# A nanobody against the PqqA binding protein

This site on the PqqA binding protein from Acetobacteraceae posed a mixed chemical problem. Hydrophobic side chains on helices lay beside charged residues and exposed loop backbone, so a binder had to cover nonpolar surface while giving nearby polar groups partners in place of water.

Target sequence: MTPLTEQDSPGFTRGYRLQHDKVRDQWLIQAPERALIADPIAAIVLQLLDGKRSVASIIDELCSRFDAPRETIAHDVMALLSGLIEKRVLRL

Starting nanobody: QVQLVESGGGLVQAGGSLRLSCAASGFKNDILEMAWYRQAPGKEREWVAAIYGDSGSTKYADSVKGRFTISRDNAKNTVYLQMNSLKPEDTAVYYCYVRAWRDYWGQGTQVTVSA

All structures and outcomes here came from structure prediction, and none was measured in an experiment. Residues are numbered sequentially along each chain, without an antibody numbering scheme. Every edit was to the binder, and each mutant was compared with the parent sequence, meaning the best design up to that point.

## CDR1 and CDR3 at the hydrophobic surface

The first mutant, L32V, shortened a CDR1 leucine that rested against target I41, I44 and F66. Predicted affinity held about steady. The valine touched target P40 instead, so one modest nonpolar contact may have substituted for another.

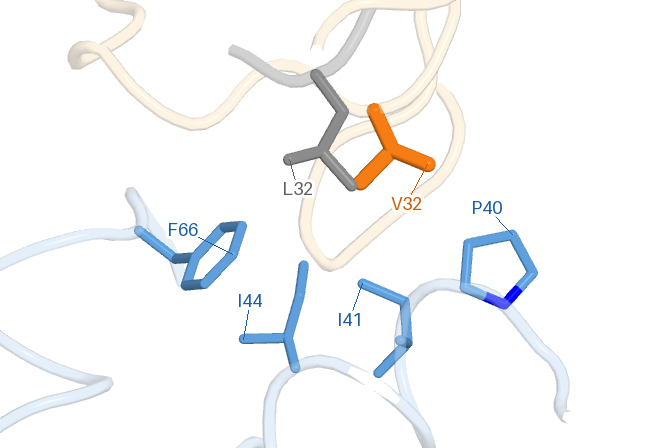
L32V beside target P40, I41, I44 and F66, with the old side chain gray, the new one orange and target residues blue. In every panel, a dashed line is a polar contact in that particular model; the discussion ignores those that don't recur across predictions.

L32W replaced the same leucine with the largest aromatic side chain. Predicted affinity fell sharply. The binder could no longer be placed with confidence, possibly because the indole was too bulky for this patch.

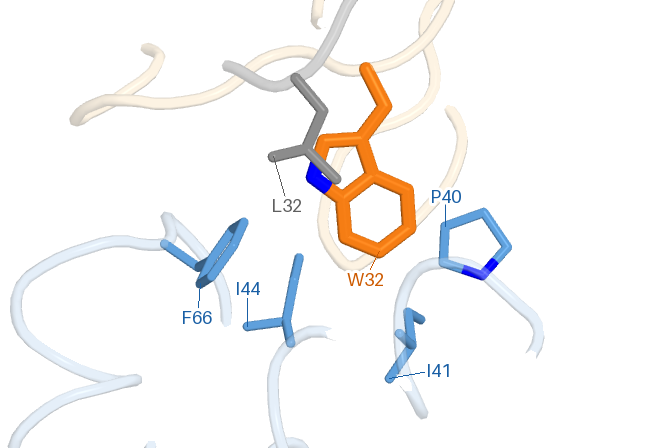
L32W with target P40, I41, I44 and F66.

In CDR3, W101Y was paired with R102Q. The tryptophan lay among target I41, L62, F66, A68, I73, D76 and V77 and hydrogen-bonded to D76, while the arginine had no stable partner. A large fall in predicted affinity followed, and no reliable complex emerged. Tyrosine probably could not fill the indole's space, although the two edits were not separated.

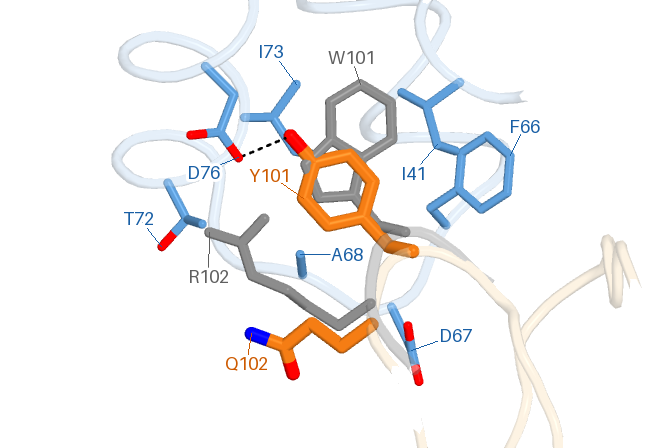
W101Y and R102Q near target I41, F66, I73 and D76.

F27Y and K28I changed neighboring CDR1 residues whose backbones both hydrogen-bonded to target D67. The lysine also lay along target F66 and D67 and bonded to the backbone of C63. Predicted affinity fell steeply, leaving the binding geometry uncertain. Isoleucine has no side-chain donor to replace the lysine amine, which may have contributed.

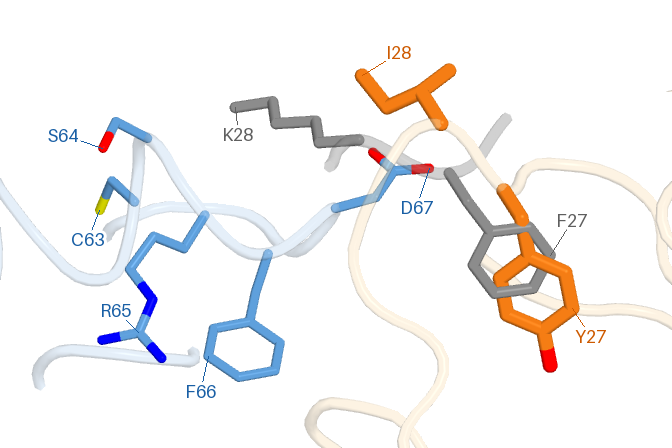
F27Y and K28I along target residues C63 to D67.

The next mutant combined L32F with R99Y, replacing the leucine on target I41, I44 and F66 and a CDR3 arginine that grazed target D39 and P40. Predicted affinity rose, and both edits entered the parent sequence. F32 kept the leucine's partners and added P40, whereas Y99 only brushed I41. Broader coverage by the phenyl ring was a plausible cause, but this pair alone could not assign the credit.

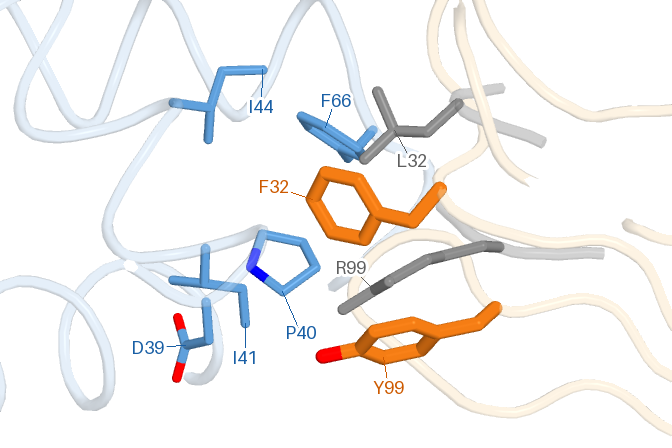
L32F and R99Y with target D39, P40, I41, I44 and F66.

## CDR1 along target C63 to D67

K28D and F32Y reversed the charge of the lysine, which bonded to target C63 and lay against R65, F66 and D67, and added a hydroxyl to the ring covering target P40, I41, I44 and F66. The pair brought a steep fall in predicted affinity, with no dependable placement of the binder. Aspartate cannot donate the lysine's hydrogen bond and might repel D67, while the hydroxyl might fit poorly on a nonpolar patch.

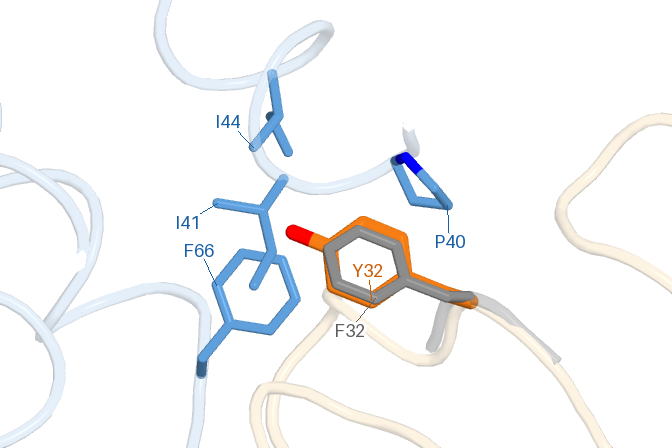
F32Y, overlaid on the parent's pose, with target P40, I41, I44 and F66.

D30I removed an aspartate that touched target R65 and F66 and held R65 through both a salt bridge and a backbone-to-backbone hydrogen bond. Predicted affinity fell far below the parent's. The new contacts could not be established, but losing the charge pair with R65 was the likely reason.

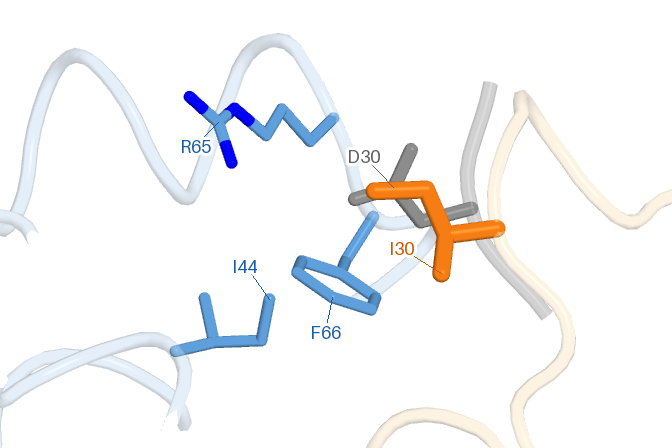
D30I near target I44, R65 and F66.

K28Y changed only the lysine that ran past target R65, F66 and D67 to the backbone of C63. The fall in predicted affinity was large, and the modelled complex was unreliable. A rigid ring probably could not imitate a flexible chain ending in a charged donor.

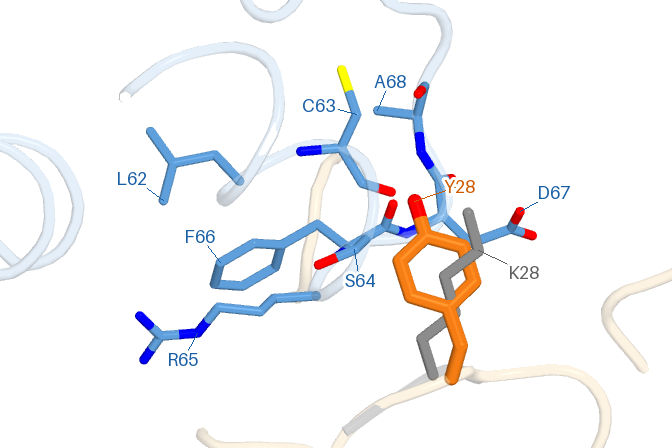
K28Y, overlaid on the parent's pose, with target residues L62 to A68.

## The CDR3 rim and position 32

D103H altered a CDR3 aspartate that had no lasting contact with the target. Predicted affinity rose, and the edit was carried forward. The histidine had no lasting contact either, so direct contacts did not explain the gain. Removing a negative charge may have helped near an acidic surface, or may have changed the loop's shape.

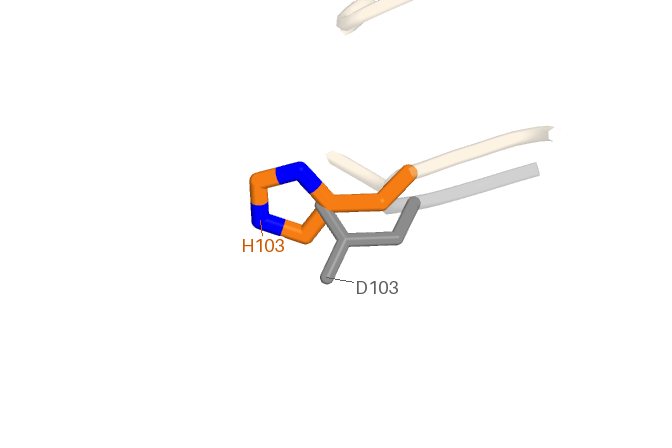
D103H, with no target residue near enough to draw.

F32L and R102G restored leucine on the patch formed by target P40, I41, I44 and F66 and removed an arginine that now leaned on target A68 and P69. Predicted affinity fell heavily. The binder shifted, with L32 retaining only I44 and G102 skimming target T72 and D76. Binder K28 lost its bond to C63, while binder N29 and Y52 found target D67 and P40, respectively. Those new contacts apparently did not make up for the losses.

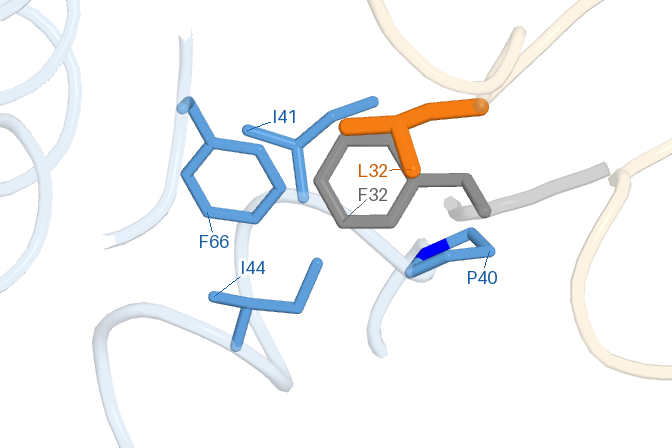
F32L with target P40, I41, I44 and F66.

## CDR2 at target D25, and the CDR1 contacts

F32Y and S55V changed the ring on that same patch and a CDR2 serine hydrogen-bonded to target D25. Together they produced a large fall in predicted affinity. Y32 touched only P40, and V55 met D25 without a hydrogen bond, although binder N29 gained a bond to the target S64 backbone and binder W101 reached target V45. The added hydroxyl may have displaced the ring, but its effect was not isolated.

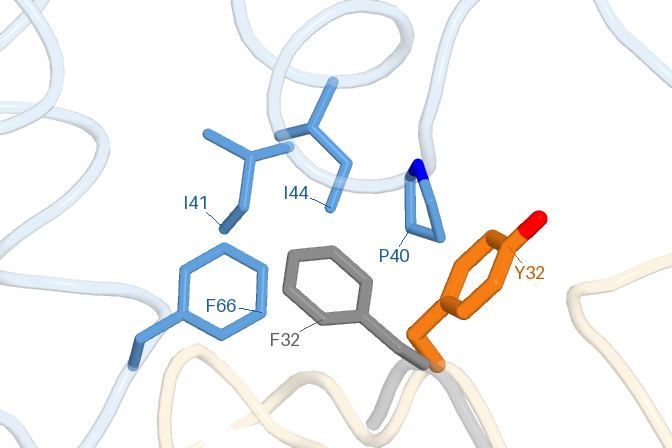
F32Y with target P40, I41, I44 and F66.

S55E put an acid in place of the serine bonded to target D25. Predicted affinity was essentially unchanged, and the parent sequence kept serine. The glutamate lay against target H20 and D25 and bonded to D25 through its own backbone, which perhaps offset any charge repulsion.

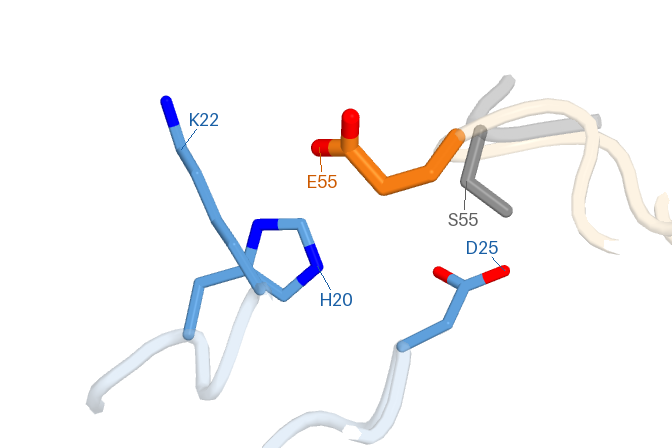
S55E near target H20, K22 and D25.

N29S and F32L edited an asparagine whose backbone paired with that of target R65, along with the phenylalanine on the hydrophobic patch. Predicted affinity fell. S29 preserved the backbone bond, and L32 touched target I41, I44 and F66 but missed P40, making reduced coverage the likelier cause.

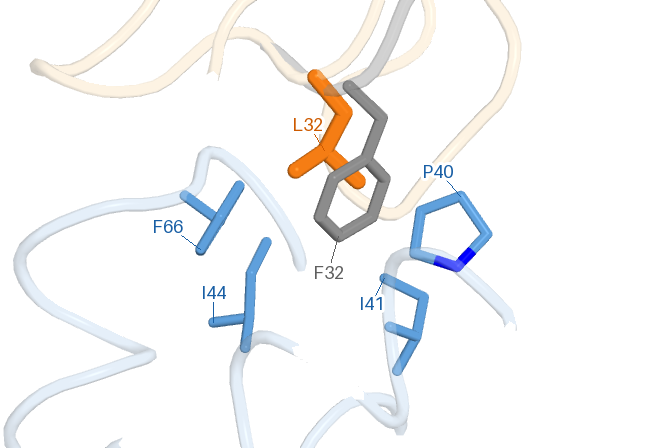
F32L beside target P40, I41, I44 and F66.

S57T added a methyl group to another CDR2 serine that hydrogen-bonded to target D25. This left predicted affinity about level, and the edit was not kept. The threonine made only glancing contact with D25, suggesting that the serine's bond contributed little.

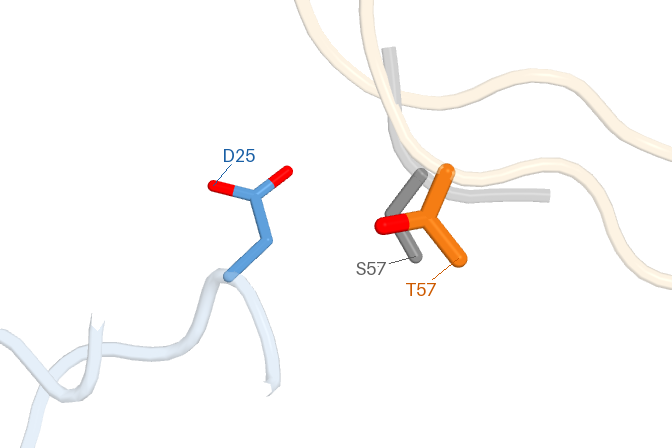
S57T with target D25.

K28G and F32I removed the side chain bonded to target C63 and replaced the ring spanning target P40, I41, I44 and F66. Predicted affinity fell sharply. In a shifted complex, G28 scarcely reached target D67, and I32 covered only P40 and I44. Binder N29 and D30 traded their backbone bonds with target R65 for bonds with D67, bringing D30 close to a like charge. The pair seemed to have let CDR1 slip out of register.

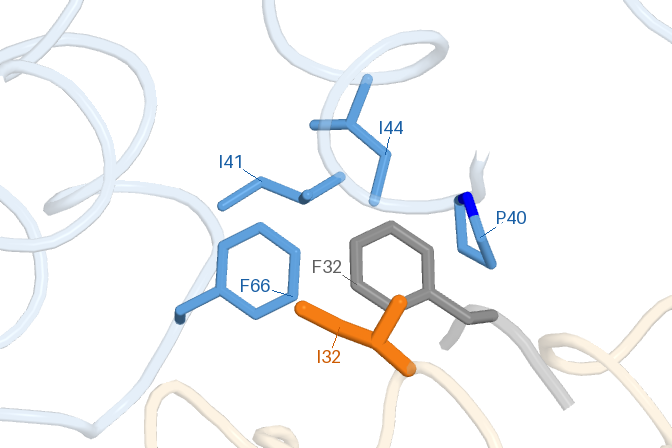
F32I with target P40, I41, I44 and F66.

F32L was then made alone, at the same hydrophobic patch. The result was a large fall in predicted affinity. Leucine retained target I44 and F66 but lost P40 and I41, supporting the idea that the phenyl ring mattered in its own right. Why the fall had been milder alongside N29S was unclear, though leucine had kept I41 there.

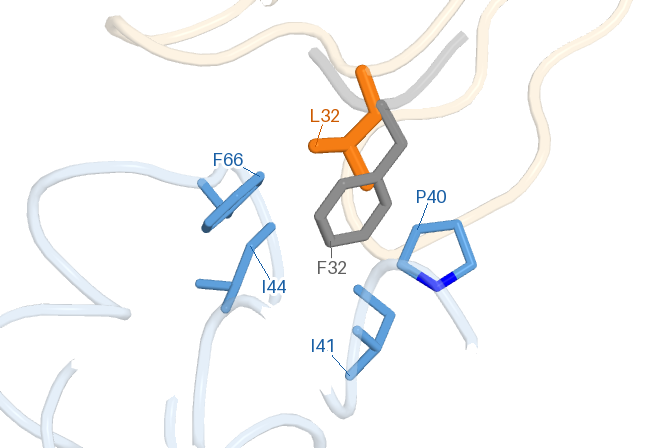
F32L against target P40, I41, I44 and F66.

## The interface edges and the CDR3 aromatics

S57R and Y99N replaced a serine bonded to target D25 and the tyrosine that now rested on target P40. Predicted affinity fell for this mutant. R57 only skimmed target V23 and D25, forming no salt bridge, and N99 had no consistent partner. Since threonine had been tolerated at 57, lost tyrosine packing was a reasonable suspect, but the bulky arginine could also have been responsible.

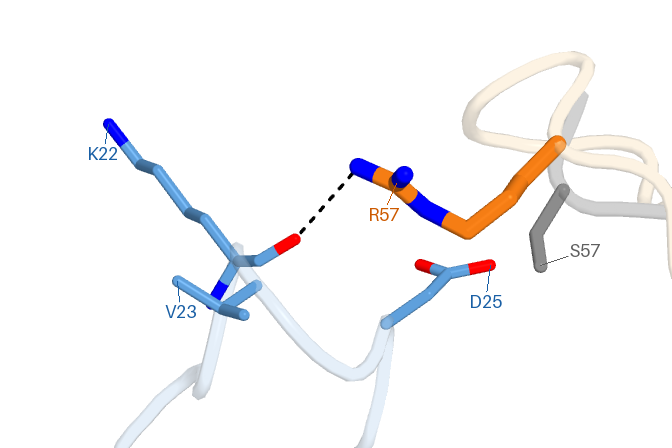
S57R near target K22, V23 and D25.

G26I and W101F changed a CDR1 glycine that brushed target D67 and the tryptophan set among the target's helices and bonded to D76. Predicted affinity fell steeply, and no trustworthy arrangement was found. Phenylalanine lacks the indole's size and its NH donor, while isoleucine could have strained a backbone suited to glycine. Either might account for the result.

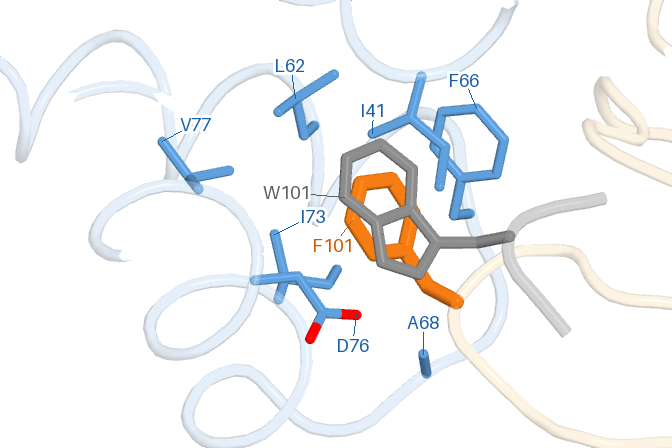
W101F among target I41, L62, F66, A68, I73, D76 and V77.

## The whole interface

The best design carried L32F, R99Y and D103H. Its predicted affinity was far above that of the starting nanobody, and its interface was modelled with moderate confidence.

Final sequence: QVQLVESGGGLVQAGGSLRLSCAASGFKNDIFEMAWYRQAPGKEREWVAAIYGDSGSTKYADSVKGRFTISRDNAKNTVYLQMNSLKPEDTAVYYCYVYAWRHYWGQGTQVTVSA

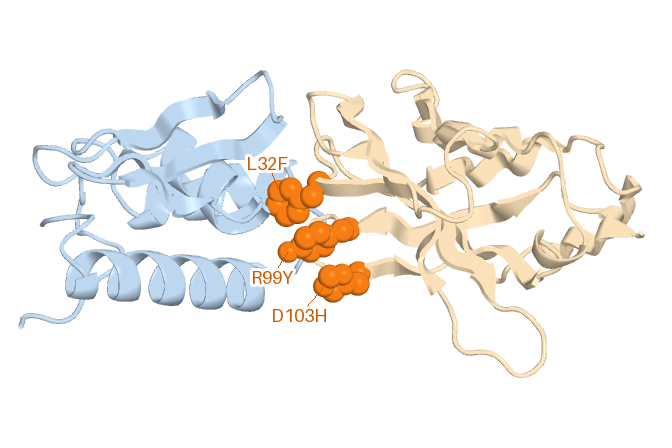
The final complex, with the target pale blue, the binder pale orange and side chains that differ from the start shown as orange spheres.

The predictions favored a binder with two well-fitted aromatics: phenylalanine at 32 across target P40, I41, I44 and F66, and tryptophan at 101 among the helices, donating a hydrogen bond to target D76. The evidence for tryptophan came from its contacts and from paired edits only. Beside these, the predictions favored lysine at 28 to reach the target C63 backbone and aspartate at 30 to pair with target R65, with the CDR1 backbone bonded along the same stretch.

At the rim, histidine was preferred to aspartate at binder position 103, and tyrosine at 99 was compatible, though never tested alone. CDR2 was more permissive, accepting glutamate at 55 or threonine at 57. The predictions argued against aliphatic residues or larger rings in place of F32, smaller rings at 101, and edits that removed the charged side chains at 28 and 30.